# Interface Replacements in a Minibinder Against Ala-tRNA(Pro) Hydrolase

The target is Ala-tRNA(Pro) hydrolase from *Novosphingobium*.

Target sequence: MNSEQALLADLDSAGVVFAVHEHIAVATVEDSAEVTGHIPGYHTKNLFLKDKAGRYWLVTMPGEERADLRFIASRLGAGRFSFGKPEAMKELLGVTPGAVTPLAAFNDRAGKVTVVLDAAFAPDGTINVHPLRNTATLSLRTTDLVAALERWGHAPLVLSLQPED

Starting binder sequence: METNKAYFKKTGKREFLIIQFDYFPVKYRSVPGGSIIVPVKNKKDFYKTAKIYQKKYDFKIIN

This is the structural model for those sequences.
């Protein structure tokens, strides 16, 4: 059973209701809007980051918002961020660039990655995230995503990642 | 939503066949309304492509 099959089986066994949308690969937010724009719910961007202390972070925020890494680091009490390298991404999360997703925490069995979700995602809303590949999108309730992360030992930090005016 | 449906959609400069399912037809439990999104060249290609997919999936083509 591959990693995606195991992930989906875990969600199903927990009674999570989800939909799978199959599509061509999406590499950017702009590609995603063209290809997956018919899918209702929150569209996301997902950042795999490393701080100056060498800690890894997996940050999910609304796809339409610009990521201000200095602001986000400040909110998290983290040193300056850089993007985690593809090798670490594959080792820790089992994904390649373009397929980063909060669901990849399923693969982080040693608990080396801290998961962060933007507070903009309402708990009763629907959130759209990749199921470990960028050729599909999984739709599920935000509250079900949080509960899954908690079950996997990755209770997310939930806070606003956007500066106020 | 008794029947799976396929429709043509233009988004920006891209054109798509969208197949909308009432439920995802695999062993996993799913919400009503998974989908398959296939790029097409034009509306003629949409109909040709949809007929190919009808060999594998049960759906109606709609406007």
């Amino acid at each position: 059973m591959n990693s995606e099959q195991a992930l989906l089986a875990d969600l199903d066994s927990a009674g999570v209701v989800f939909a799978v949308h199959e599509h061509i690969a999406v590499a950017t937010v702009e590609d995603s809007a063209e290809v997956t724009g018919h899918i209702p719910g929150y569209h996301t961007k997902n950042l795999f980051l490393k701080d100056k202390a060498g800690r890894y972070w997996l940050v999910t925020m609304p796809g339409e918002e610009r990521a201000d890494l200095r602001f986000i680091a400040s909110r998290l009490g983290a040193g300056r961020f850089s993007f985690g390298k593809p090798e670490a991404m594959k080792e820790l999360l089992g994904v390649t660039p373009g397929a980063v997703t909060p669901l990849a925490a399923f693969n982080d069995r040693a608990g080396k990655v801290t998961v962060v979700l933007d507070a903009a995602f309402a708990p009763d809303g629907t959130i759209n995230v990749h199921p470990l590949r960028n050729t599909a999108t999984l739709s599920l309730r935000t509250t079900d995503l949080v509960a899954a992360l908690e079950r996997w030992g990755h209770a997310p930090l939930v806070l606003s990642l956007q500066p106020e005016d | 939503m008794e029947t799976n449906k396929a429709y043509f959609k233009k988004t920006g400069k891209r054109e798509f066949l969208i197949i909308q399912f009432d439920y995802f037809p695999v062993k996993y439990r799913s919400v009503p309304g998974g989908s398959i999104i296939v790029p097409v060249k034009n509306k003629k290609d949409f109909y040709k492509t949809a007929k190919i997919y009808q060999k594998k999936y049960d759906f109606k083509i709609i406007n």

All structures and binding outcomes described here are computational predictions, not measurements.

## The target's Val20 strand and Glu34 helix

The first mutant applies V31L+P39Y to the starting design, which serves as the template until a mutant outranks it. Binder Val31, in strand 4, rests against target Phe18, while Pro39, in strand 5, meets target Ile24. Against the template, V31L+P39Y is predicted to bind more weakly. No reliable pose emerges. Both replacements add bulk and may crowd their partners, but their effects cannot be separated here.

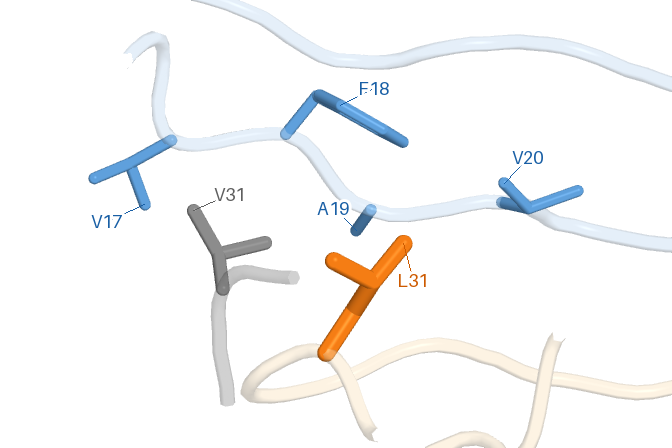
V31L is overlaid on the template's pose, with the old side chain in gray, the new one in orange, and target Val17, Phe18, Ala19 and Val20 in blue. Dashes in these pictures mark polar contacts in a single prediction; the text counts only contacts that most of the models share.

F16Y adds a hydroxyl to binder Phe16, a strand 2 residue lying against target Glu34 and Val35. Modelling suggests that it may render the binder less potent than the template. The bound arrangement is uncertain, though the longer, more polar ring may fit poorly against this helix.

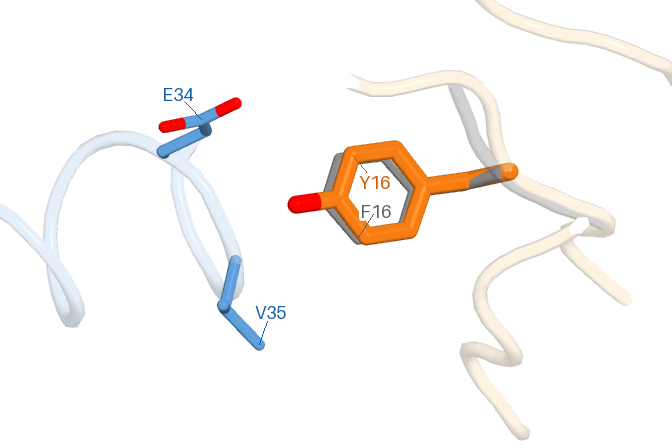
F16Y is shown beside target Glu34 and Val35.

F16K exchanges the same helix-facing ring for a flexible, positively charged chain. Predicted binding with F16K worsens sharply, and the binder cannot be placed with confidence. Despite the acidic target Glu34 nearby, this position seems to need a nonpolar surface.

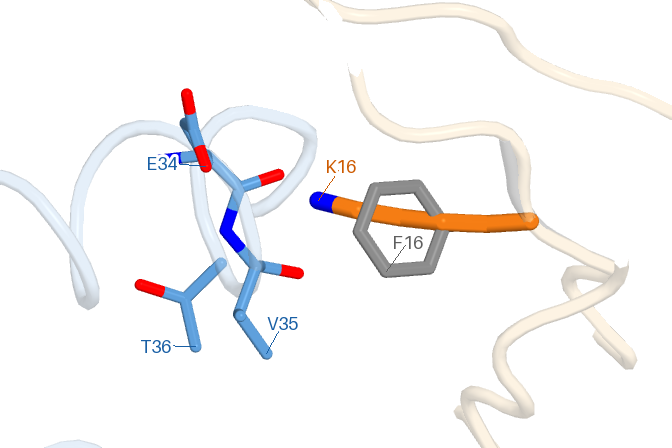
F16K is overlaid on the template's pose near target Glu34, Val35 and Thr36.

F24K+Y28R replaces two aromatic residues. Binder Phe24, in strand 3, covers target Val20, while loop residue Tyr28 touches target Leu8 and Ala9 and hydrogen-bonds to the backbone of target Gln5. For this pair, computed binding is roughly steady, and the template is retained. Lys24 only grazes target Phe18, and Arg28 has no lasting partner. Binder Arg29 also loses its salt bridge to target Asp12, and Val31 leaves target Phe18. The contacts do not explain why these losses are tolerated.

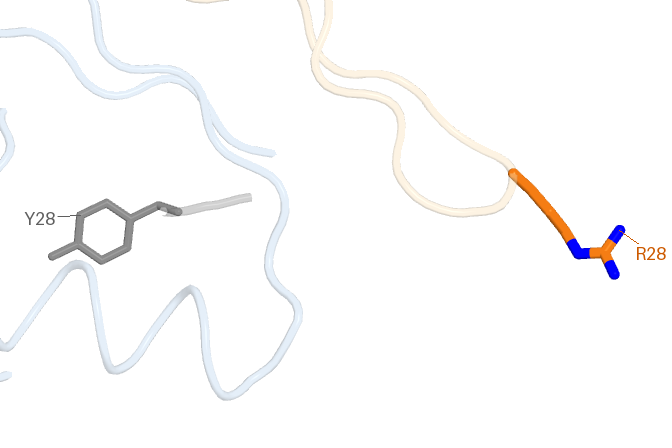
Y28R is shown with the old binder laid onto the new pose and no target residue close enough to draw.

R29T+S35H alters two polar contacts. Binder Arg29, in strand 4, holds target Asp12 by a salt bridge and a hydrogen bond from its own backbone. Ser35, in strand 5, pairs backbone to backbone with target Val20 and Glu22 and hydrogen-bonds to target His21 and His38. The mutant complex is predicted to bind less tightly than that of the template. Its geometry is unresolved, and either lost charge or added bulk could be responsible.

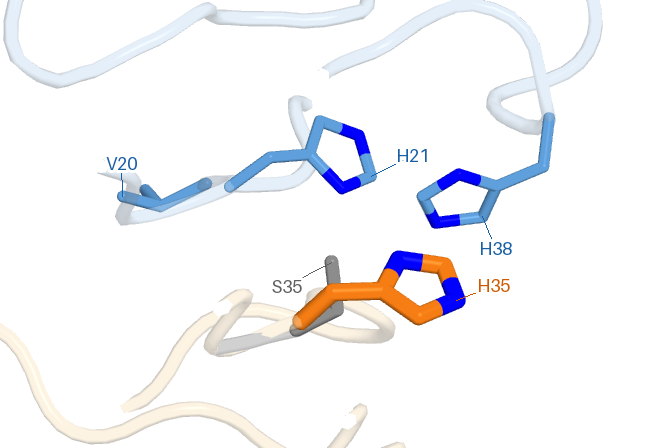
S35H is shown with target Val20, His21 and His38.

S35V changes only the strand-pairing serine, substituting a branched, nonpolar side chain. Given S35V, the binder is expected to bind the target far worse. No dependable pose is found. Valine generally suits strands, so the cost probably comes from its width or the missing hydroxyl.

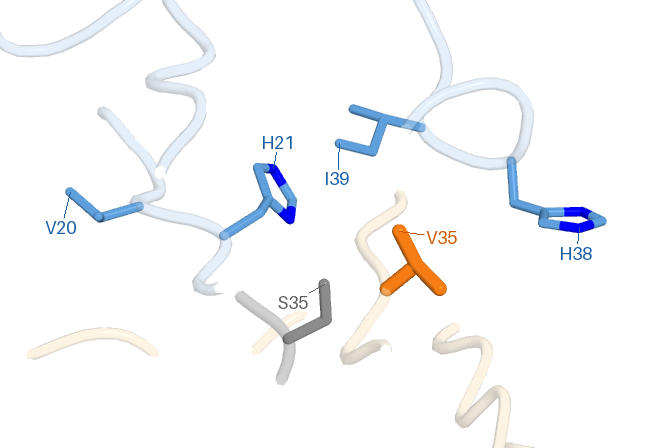
S35V is shown among target Val20, His21, His38 and Ile39.

F24H puts a smaller, more polar ring where binder Phe24 meets target Val20. Compared with the template, F24H is about equivalent in the predictions and is not adopted. His24 still lies against target Val20, suggesting that either ring can supply this contact.

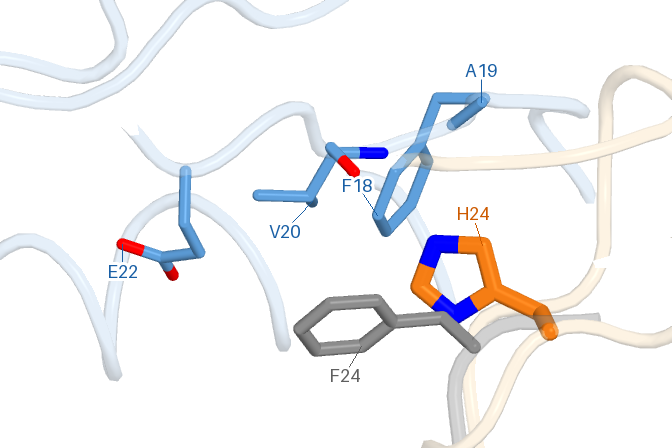
F24H is shown with target Phe18, Ala19, Val20 and Glu22.

S35N replaces the binder serine beside target His21 and His38 with an amide. By prediction, it may leave the binder much less potent than the template. The complex has no well-defined arrangement. Because asparagine can form hydrogen bonds, polarity alone appears insufficient, and limited space would fit the valine and histidine mutants as well.

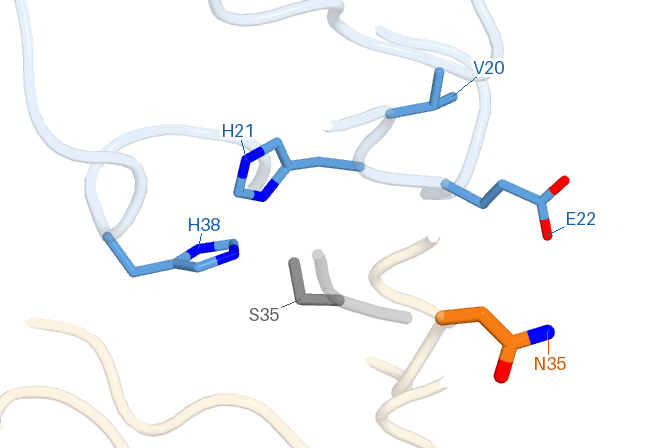
S35N is shown with target Val20, His21, Glu22 and His38.

## The binder's loops and helix-facing surface

T11K places a positive charge at binder Thr11, a loop residue resting on target Glu34. Modelled binding with T11K worsens. No trustworthy pose supports a new salt bridge, and the compact threonine may simply fit this loop better than a long, mobile lysine.

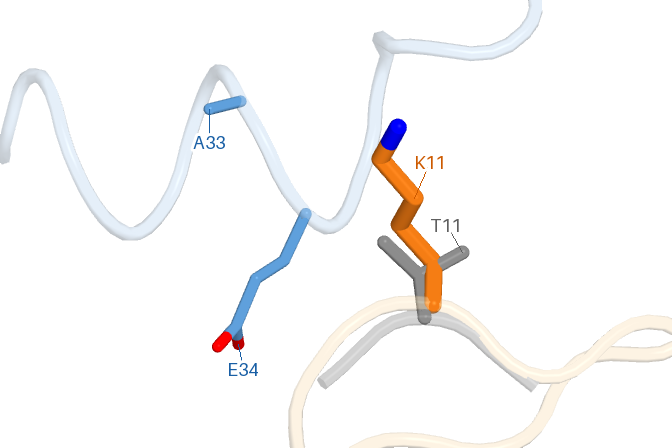
T11K is shown beside target Ala33 and Glu34.

K27P changes binder Lys27, a loop residue with no persistent target contact. For K27P, predicted binding is higher, and this mutant becomes the template. Pro27 also lacks a stable partner, so direct contacts do not account for the gain. Proline restricts backbone motion and may favor a loop shape suited to binding.

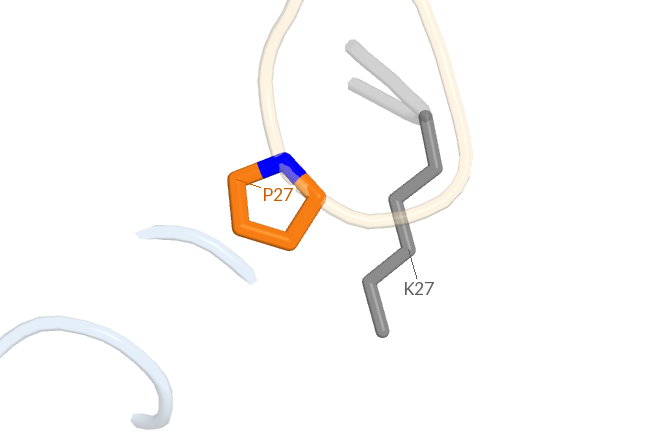
K27P is shown with the old binder laid onto the new pose and no target residue within drawing range.

F16L replaces the binder ring facing target Glu34 and Val35 with a smaller aliphatic group. The modelled complex binds more tightly than that of the template, so F16L is carried forward with K27P. Leu16 only brushes those two residues, but binder Thr11 gains hydrogen bonds to target Glu34, including its backbone, and binder Lys9 reaches target His38. Binder Ser35 gives up its hydrogen bond to that histidine. Unlike tyrosine or lysine, leucine is both compact and nonpolar, which may let the neighboring loop settle against the helix.

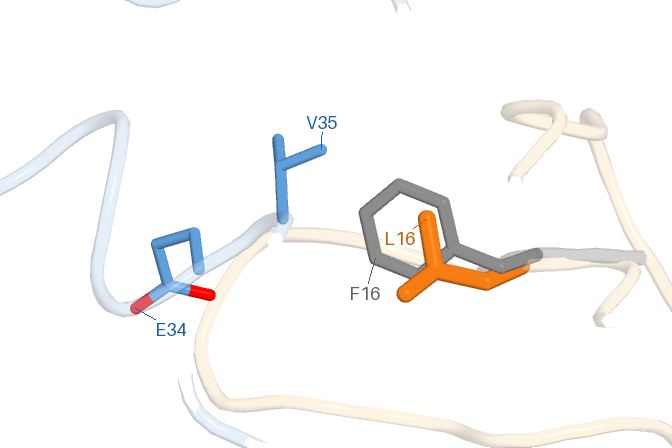
F16L is shown beside target Glu34 and Val35.

R14F+I18T changes binder Arg14, a loop residue now against target Glu34 and Val35, and Ile18, which meets target His38 from strand 2. With this pair, the binder is expected to bind far worse. Phe14 keeps the old partners and adds target Asp31, and binder Pro32 reaches target Val17. However, Thr18 scarcely meets target His38, binder Lys9 leaves it, and the backbone of binder Gly12 loses a hydrogen bond to target Glu34. Poorer packing around the histidine is a plausible cause, although neither replacement is tested alone.

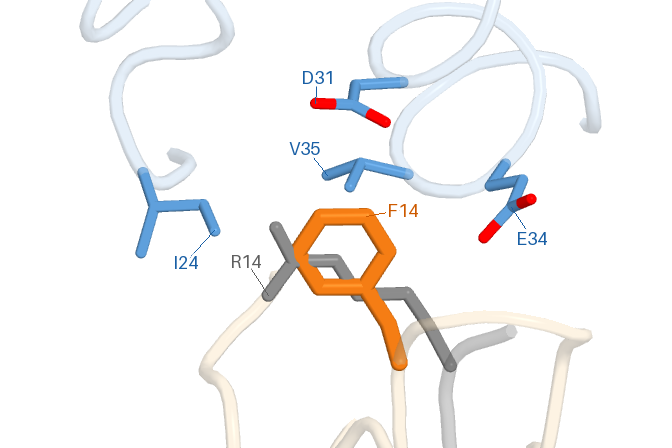
R14F is shown with target Ile24, Asp31, Glu34 and Val35.

## The paired strands and the surroundings of target His38

F24K, now made alone, removes the binder ring that contacts target Val20 and Glu22 in this template. Relative to the template, predicted binding is weaker. Lys24 finds no consistent partner. Binder Arg14 gains salt bridges to target Asp31 and Glu34, but binder Thr11, Gly12 and Lys13 lose hydrogen bonds to that glutamate. The ring may help seat the binder, though the neutral F24K+Y28R result suggests that its importance depends on the surrounding sequence.

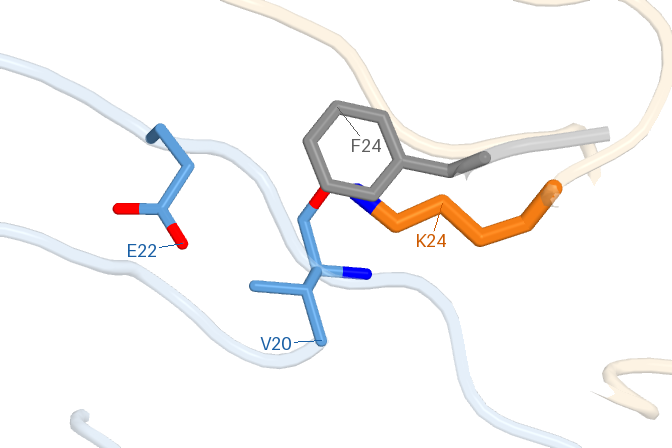
F24K is shown near target Val20 and Glu22.

R29K+I37R changes binder Arg29, the salt-bridge partner of target Asp12, together with Ile37 in strand 5. Ile37 pairs with the backbone of target Glu22 and nestles among target His23, Val35, His38 and Ile39. The calculations suggest that the pair may render the binder far less potent. The binder adopts a different pose, with Lys29 against target Gly77 and Arg37 touching target Glu164 while hydrogen-bonding to target Ser160 and Gln162. A charge in the isoleucine's partly nonpolar niche may disfavor the original site, but R29K could also contribute.

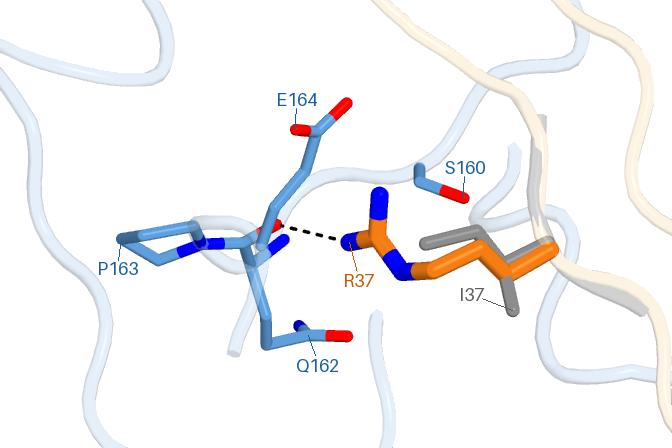
I37R is shown near target Ser160, Gln162, Pro163 and Glu164, with the old binder laid onto the new pose.

V31L, on its own, lengthens the binder side chain against target Phe18. Computed binding with V31L worsens. Leu31 touches both Phe18 and Val20 of the target, but binder Gly33 loses its backbone hydrogen bond with that valine. The extra bulk may hold the backbones apart, a reading consistent with the earlier V31L+P39Y outcome.

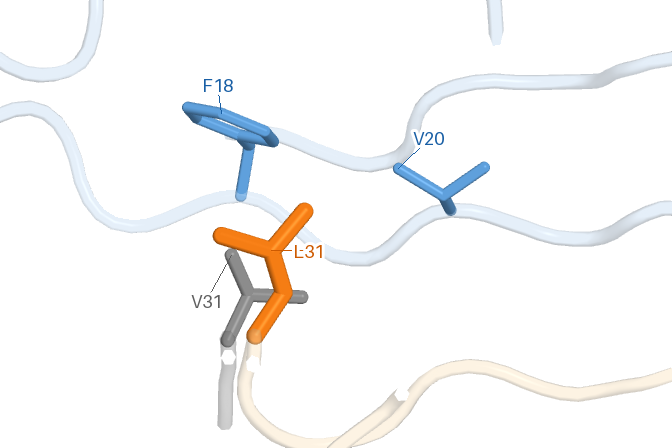
V31L is shown with target Phe18 and Val20.

K9L+G12H alters binder Lys9, which leans on target His38 from strand 1, and loop residue Gly12, whose backbone hydrogen-bonds to target Glu34. For this pair, predicted binding is higher, and both replacements enter the template. Leu9 and His12 preserve those contacts, while binder Thr11 loses its bond to the backbone of target Glu34. Leucine may offer the histidine ring a better nonpolar surface, and replacing glycine may stiffen the loop. The contacts do not establish either explanation, and neither replacement can be credited alone.

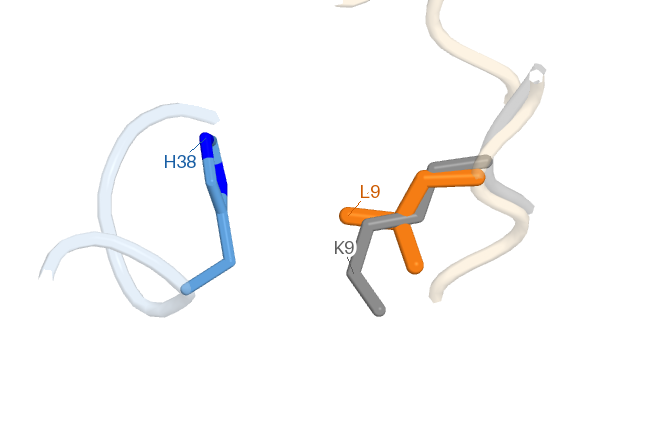
K9L is shown beside target His38.

I37H introduces a polar ring where binder Ile37 sits among target His23, Val35, His38 and Ile39. The resulting complex is predicted to bind far less tightly than that of the template. His37 retains the backbone pairing and most neighbors, and adds hydrogen bonds to target His38 and the backbone of target Val35, but no longer packs against that valine. As with the arginine-containing mutant, the likely lesson is that this niche prefers a nonpolar fit, which added hydrogen bonds do not replace.

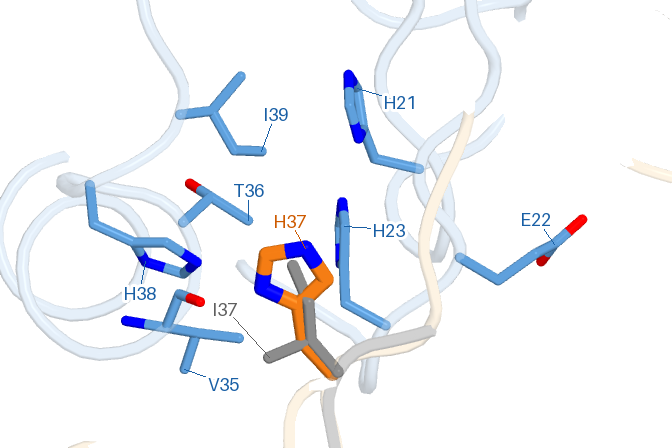
I37H is shown among target residues including Glu22, His23, Val35, His38 and Ile39.

## The interface as a whole

The best design is K9L+G12H+F16L+K27P, which is predicted to bind far better than the starting binder.

Final binder sequence: METNKAYFLKTHKRELLIIQFDYFPVPYRSVPGGSIIVPVKNKKDFYKTAKIYQKKYDFKIIN

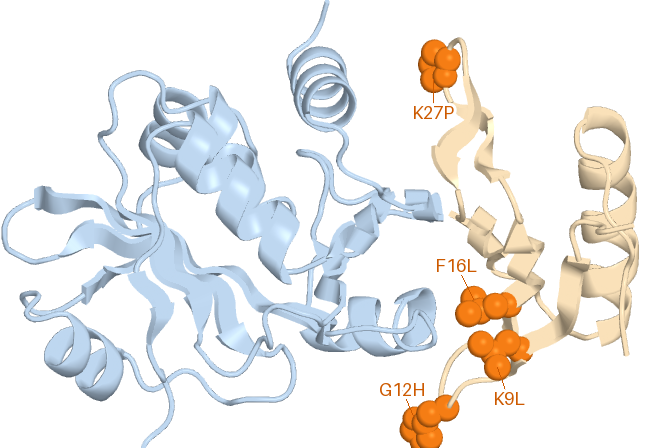
The final complex is shown with the target in pale blue, the binder in pale orange, and side chains that differ from the start as orange spheres.

The predictions favor a binder that pairs its backbone with target Val20 and Glu22 through Gly33, Ser35 and Ile37, with a small serine at position 35 and a branched, nonpolar residue at 37. On the flanks, they favor a compact Val31 against target Phe18 and a ring at binder position 24 against target Val20. Binder Arg29 and Pro39 retain their contacts with target Asp12 and Ile24, respectively, although neither is tested in isolation.

Around the target's Glu34 helix and His38, the preferred binder presents aliphatic Leu9, Leu16 and Ile18. Its Thr11, His12 and Lys13 hydrogen-bond to target Glu34, Arg14 rests against that residue, and Lys13 forms a salt bridge with target Glu30. Proline is favored at binder position 27 even without a lasting target contact.

The predictions argue against enlarging binder Ser35 or Val31, placing tyrosine or lysine at position 16 or lysine at 11, and making position 37 polar or charged. Extra contacts appear to offer little when they cost backbone pairing or close nonpolar packing.